# Designing a minibinder against an amoeba's lipid transfer protein

The target was a phosphatidylglycerol/phosphatidylinositol transfer protein from Anaeramoeba flamelloides, or possibly one domain of it. Its site combined strands and loops into a largely hydrophobic surface, which the 86-residue binder faced with its second and third helices.

Target sequence: MLKLLIVLLLVSTIYCKSWELCSSSEKDILTVKTVSIVPEPIQKGKNVTITFDGTLSEAIKDPANIHLEVYMSGIKIFTKDMDMCTAQNDVPCPISAGEHKLSQSFEVPAFVPTGEFTGKIVATNYDKKEVICIKFDEKIQG

Starting binder: VKKELLKMLKKLKKEIKKLIKKAEKKKKKSIKKQLEFMEKWVDSMEEYLEKVEDEEFEDEEEIDMFLQIYKNFLSTLKKMKKILEQ

Co-folded model of the target and the binder:
């Protein structure tokens, strides 16, 4: 009984998520229940899909932005701004307030070396209010 | 464009290798490690460009990504060179 409890506690403490909310996320329009990143580890030359399951406190309207920053070993690799409303595959803007399961896919270039990458994704609404901000620490293999 | 990018990457790699030697001499382990990661990046970018056909490397978004990485690395090397030269 006690040995099983110790194993369960160790398993729960070993599971580290590859992402966390930014300190600014208290006022975010999107309240996240779950975030999934598929696949893990990320495969170079393949797609990675990020899915947010959560609740929007207000509508997302055009123009809305996604800002990506990527680093490796503390070195800035690149940044990218994307139009959130045209980047959505399944749901056109305006995206109504309420519960949503929102997905975004990215192609990982084949020329990216294997290794650990860190970065930040910030989504902002038409009025510059923050929709969500996450920081990530992911491995790329292939 | 491919030939021009390879030429730029070759020059960049030369400078990276010079600074790796300086970082070793000055015993700056953290800077040396970062320079080795940058060299790994340049090697991967060169390998990719050598494999693709000229006609296949015309995507404006992909070219812009290569140029952004090059610019960021060049800026980083300037800062590291300054630190290593004091």

On the target, the site ran from Met72 to Lys80 and from Pro109 to Thr114, and included Phe117. Every structure and binding change here was computed by a model, with nothing measured. Each round mutated the parent, the best design up to that point, and was compared with it.

## Helix 2 and the proline-containing loop

Round 1 made K40Y in helix 2, where lysine had rested on the target's Pro113 and hydrogen-bonded to the Thr114 backbone. Predicted binding was essentially unchanged, and the starting design remained the parent. Tyrosine kept those contacts, reached Met72 and added a hydrogen bond to Thr114, to no evident benefit.

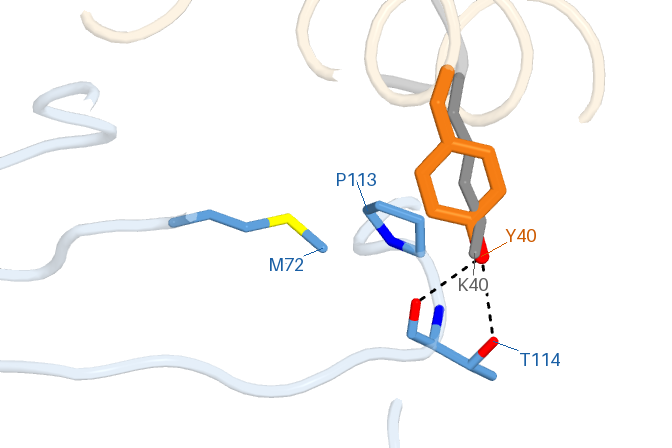
K40Y, with the old side chain in gray, the new one in orange and the target's Met72, Pro113 and Thr114 in blue. Only one of the repeated predictions is pictured each time, with dashes for its possible hydrogen bonds; the text goes by what most predictions agree on, which may be fewer bonds.

Round 2 combined W41M and Y48V. The tryptophan had nestled among the target's Met72, Ile77, Phe111, Val112, Pro113 and Phe117, while the tyrosine lay against Ala110 and Phe111. A predicted loss ruled the pair out. Valine kept the tyrosine's partners, but methionine reached only Ile77 and Pro113. An underfilled pocket was a plausible cause, though neither mutation was tested alone.

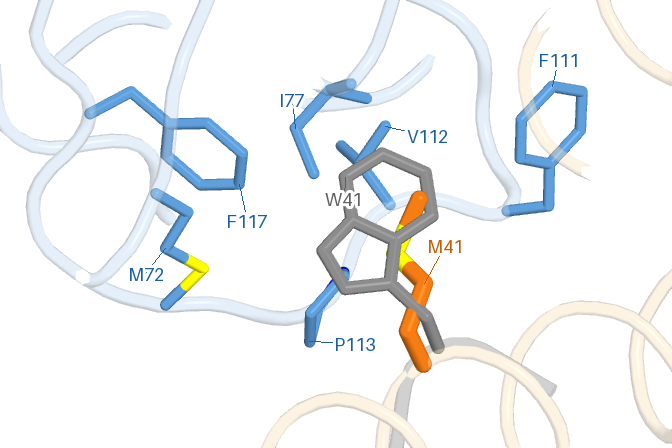
W41M among the target's Met72, Ile77, Phe111, Val112, Pro113 and Phe117.

## The target strand from Ile75 to Lys80

In round 3, Q68F replaced a helix 3 glutamine that had touched the target's Phe78 and hydrogen-bonded to Thr79, including its backbone. The result was a large predicted loss, and the parent stayed. Phenylalanine lay against Ile77, Phe78 and Thr79 but could not hydrogen-bond, probably leaving polar groups on the strand without a partner.

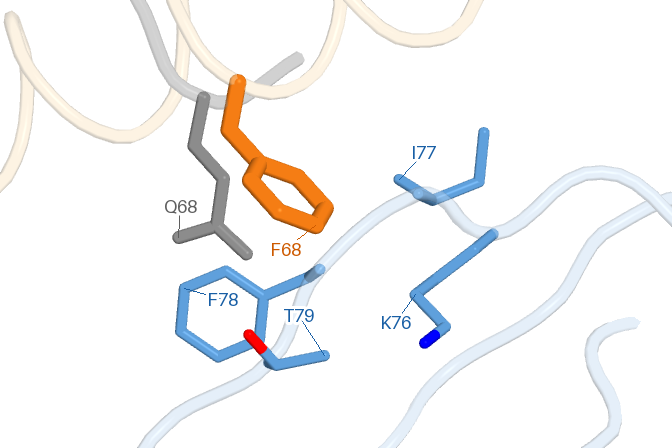
Q68F beside the target's Lys76, Ile77, Phe78 and Thr79.

Round 4 paired M38F and M45I in helix 2. Met38 had contacted the target's Ile75, and Met45 had only grazed Phe111. The pair was dropped after a large predicted loss. The new side chains met those same partners, but the binder's Gln34, Lys40 and Phe73 each gave up a contact. Bulkier or branched side chains may have shifted the helix.

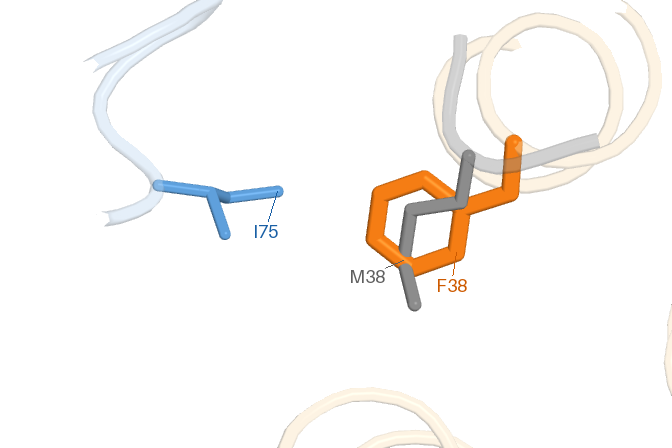
M38F next to the target's Ile75.

Round 5 introduced F37Y, at a helix 2 ring lying on the target's Met72 and Ser73, together with Q68D, at the glutamine bonded to Thr79. Predicted binding held steady, so the parent stood. Tyrosine kept the ring's contacts, and aspartate retained Phe78 and the hydrogen bond to the Thr79 backbone. That bond may have been what position 68 chiefly needed.

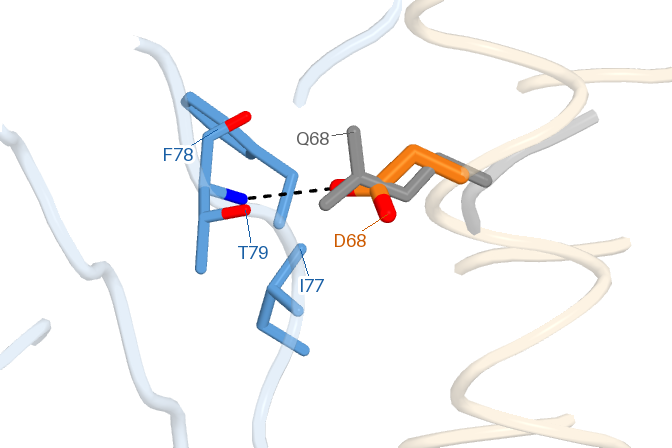
Q68D beside the target's Ile77, Phe78 and Thr79.

Round 6 tested E61Y in helix 3, where glutamate had formed a salt bridge with the target's Lys80. There was no clear predicted change, and it was not kept. Tyrosine spread over Phe78, Lys80, Glu107 and Pro109 and bonded to the Glu107 backbone. The lost bridge, and repulsion as the binder's Asp59 and Glu62 neared Glu107, may have offset this.

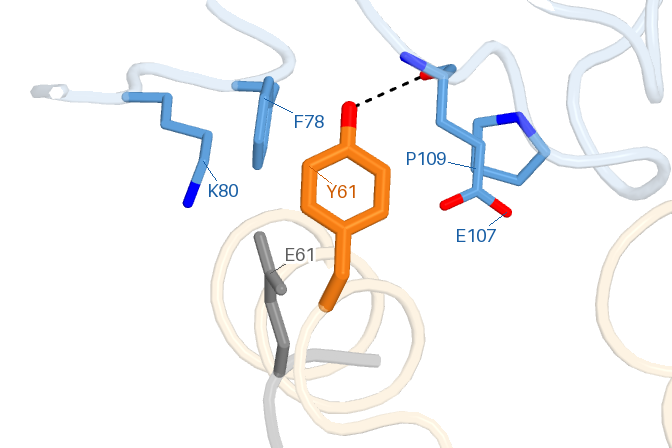
E61Y with the target's Phe78, Lys80, Glu107 and Pro109.

## Around the target's Phe111

Round 7 joined Q34W and W41Y in helix 2. The glutamine had touched the target's Ile75 and bonded to the Ser73 backbone, and the tryptophan had occupied the pocket beside Phe111. A large predicted loss eliminated the pair. The complex could not be modelled reliably, so no contacts could explain it. Bulk at 34 or a buried hydroxyl at 41 were both conceivable causes.

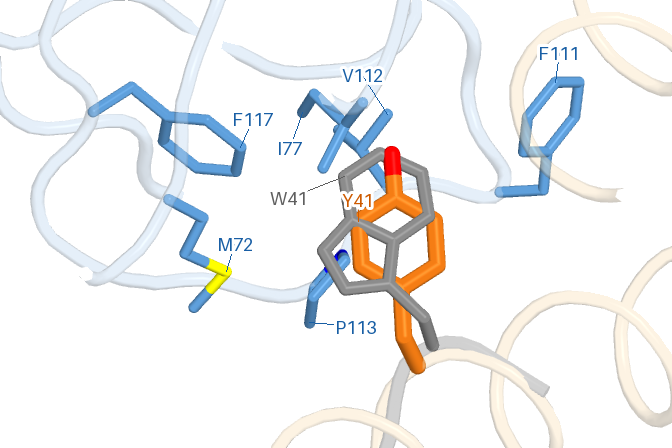
W41Y with the target's Met72, Ile77, Phe111, Val112, Pro113 and Phe117.

Round 8 made F66I in helix 3, where phenylalanine had leaned on the target's Phe111. This brought a predicted gain and became the parent. Isoleucine still touched Phe111, which now also met the binder's Met45 and, through its backbone, Ser44. The smaller side chain perhaps let the helices settle, but both added contacts had appeared earlier without a gain.

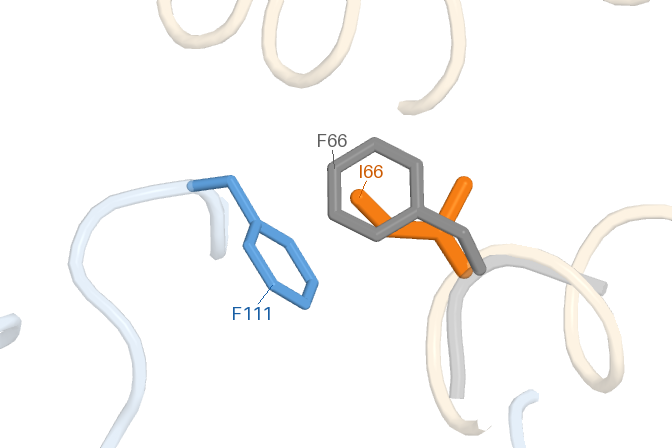
F66I against the target's Phe111.

In round 9, Q68K changed the glutamine that lay along the target's Phe78 and hydrogen-bonded to Thr79. It was discarded with a predicted loss. Lysine only brushed Thr79. Like phenylalanine, and unlike glutamine or aspartate, its side chain cannot accept a hydrogen bond, which probably explained the pattern.

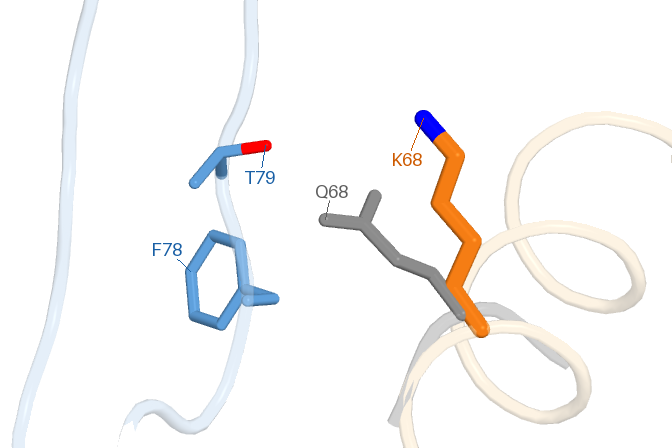
Q68K near the target's Phe78 and Thr79.

Round 10 applied W41L to the tryptophan in the pocket between the target's Met72 and Phe111. The model predicted a loss, leaving the parent in place. Leucine reached only Pro113, and the binder's Lys40 and Ser44 lost their hydrogen bonds to the loop. Hydrophobicity alone seemed insufficient without the shape to fill the space.

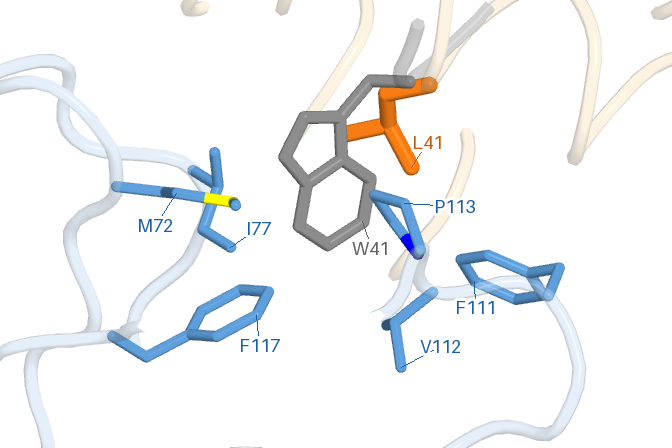
W41L amid the target's Met72, Ile77, Phe111, Val112, Pro113 and Phe117.

Round 11 tried W41F at the same pocket-filling tryptophan. A predicted gain followed, and the mutation joined F66I in the parent. Phenylalanine kept all the tryptophan's partners, while the binder's Ile69 and Asn72 picked up contacts with the target's Phe111 and Lys76, respectively. A compact, wholly nonpolar ring probably spanned the pocket with less crowding.

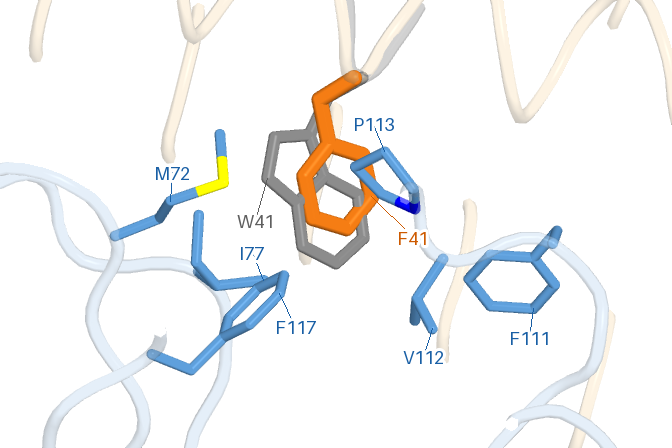
W41F surrounded by the target's Met72, Ile77, Phe111, Val112, Pro113 and Phe117.

Round 12 combined Y48M and I69Q. The tyrosine had covered the target's Ala110 and Phe111, and the helix 3 isoleucine had bridged Ile77 and Phe111. The predicted loss was large, and neither was retained. Methionine kept the tyrosine's partners, while glutamine touched Phe111 and bonded to the Ile77 backbone. The binder's Gln34 and Lys40 lost their hydrogen bonds. A polar amide in a hydrophobic spot was a likely cost, though it was not isolated.

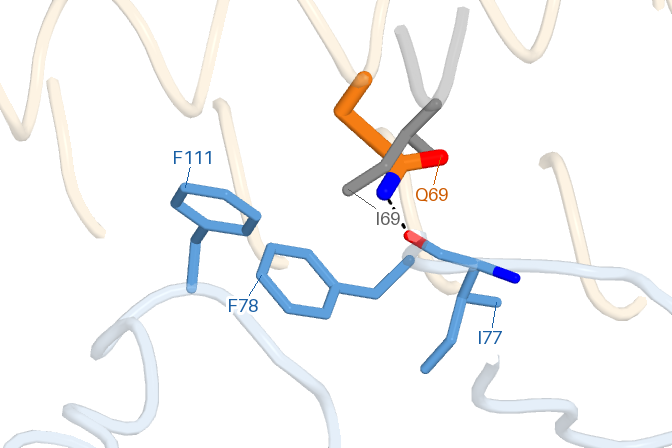
I69Q with the target's Ile77, Phe78 and Phe111.

## The pocket's rim and the charged edge

Round 13 made F37A and K40Y. The phenylalanine had lain on the target's Met72 and Ser73, and the lysine had contacted Pro113 and the Thr114 backbone. Together they gave a predicted gain and entered the parent. Alanine made only glancing contact, while tyrosine rested on Pro113 and Thr114 and kept the backbone bond. Removing one ring may have made room for the other. K40Y had been neutral on the starting design, but F37A was never tried alone, so neither could take the credit.

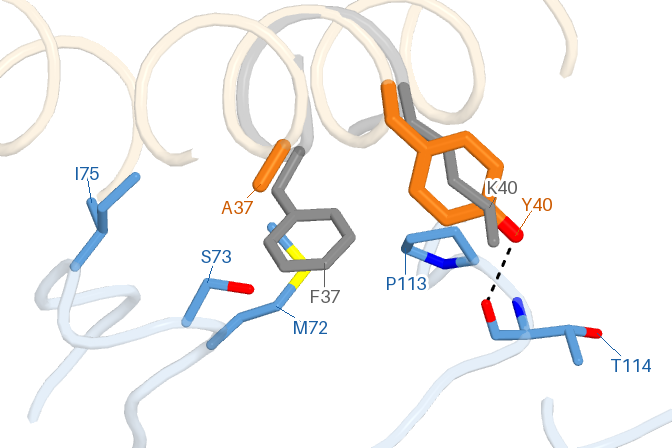
F37A and K40Y with the target's Met72, Ser73, Ile75, Pro113 and Thr114.

Round 14 brought Q34E and F41S, changing the glutamine bonded to the target's Ser73 backbone and the ring in the pocket. The pair was rejected on a large predicted loss. Glutamate kept Ile75 but lost the hydrogen bond, and serine scarcely reached the pocket walls. An emptied pocket would fit the leucine result, though both mutations could have contributed.

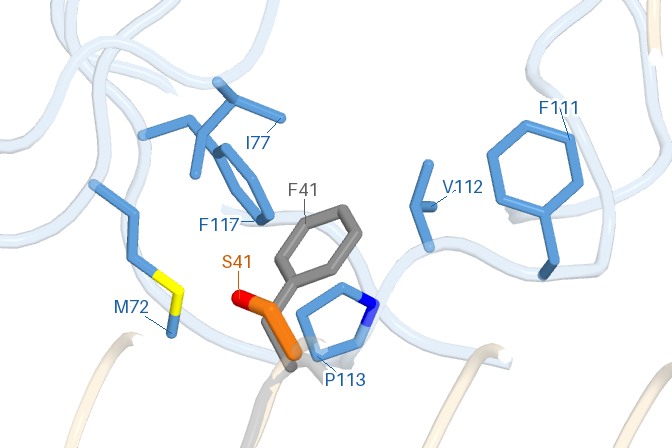
F41S with the target's Met72, Ile77, Phe111, Val112, Pro113 and Phe117.

In round 15, E62K reversed the charge of a helix 3 residue touching the target's Phe111. Predicted binding stayed level, as did the choice of parent. Lysine added Pro109 and a salt bridge with Glu107. However, the binder's Glu61 drew near that same acid and Phe41 lost touch with Phe111, possibly cancelling the benefit.

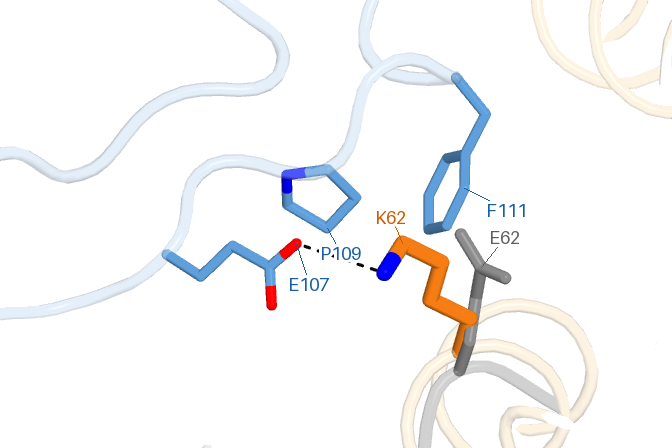
E62K beside the target's Glu107, Pro109 and Phe111.

Round 16 made E61D, shortening the glutamate paired with the target's Lys80. It produced neither a clear predicted gain nor a loss and was not adopted. Aspartate made no lasting target contact, suggesting that this peripheral salt bridge contributed little.

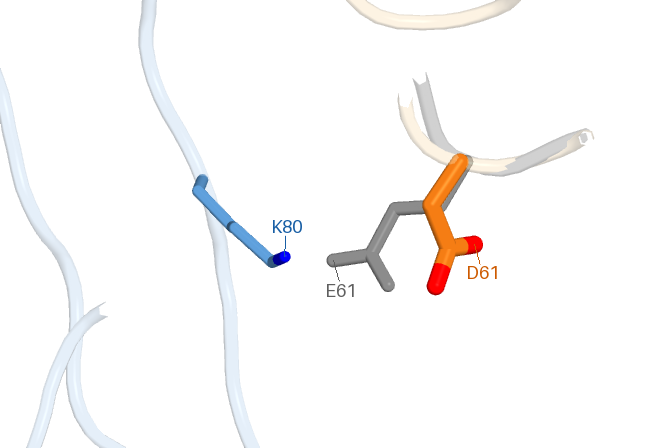
E61D near the target's Lys80.

## The whole interface

The best design came from round 13 and carried F37A, K40Y, W41F and F66I. It showed a large predicted gain over the start, with a confidently modelled interface.

Final binder: VKKELLKMLKKLKKEIKKLIKKAEKKKKKSIKKQLEAMEYFVDSMEEYLEKVEDEEFEDEEEIDMILQIYKNFLSTLKKMKKILEQ

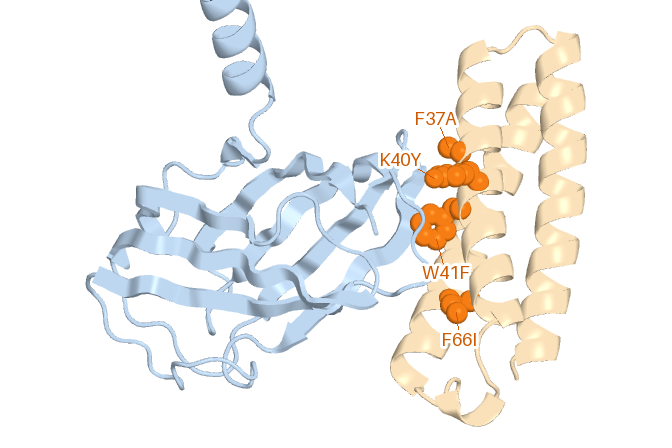
The final complex, with the target in pale blue, the binder in pale orange and the side chains changed from the start as orange spheres.

The predictions favored a hydrophobic center bordered by hydrogen bonds to the target's backbone. Binder position 41 did best with phenylalanine filling the pocket beside the target's Phe111, and position 66 preferred isoleucine to phenylalanine. Position 68 appeared to need a hydrogen-bond acceptor for the target's Thr79. At the rim, alanine at 37 and tyrosine at 40 were favored as a pair.

Evidence from paired mutations more tentatively supported keeping the binder's Gln34, Met38, Met45, Tyr48 and Ile69. The changes to avoid were small or nonaromatic side chains at 41, phenylalanine or lysine at 68, and probably polar residues at 69. At binder positions 61 and 62, salt bridges and extra contacts made little predicted difference.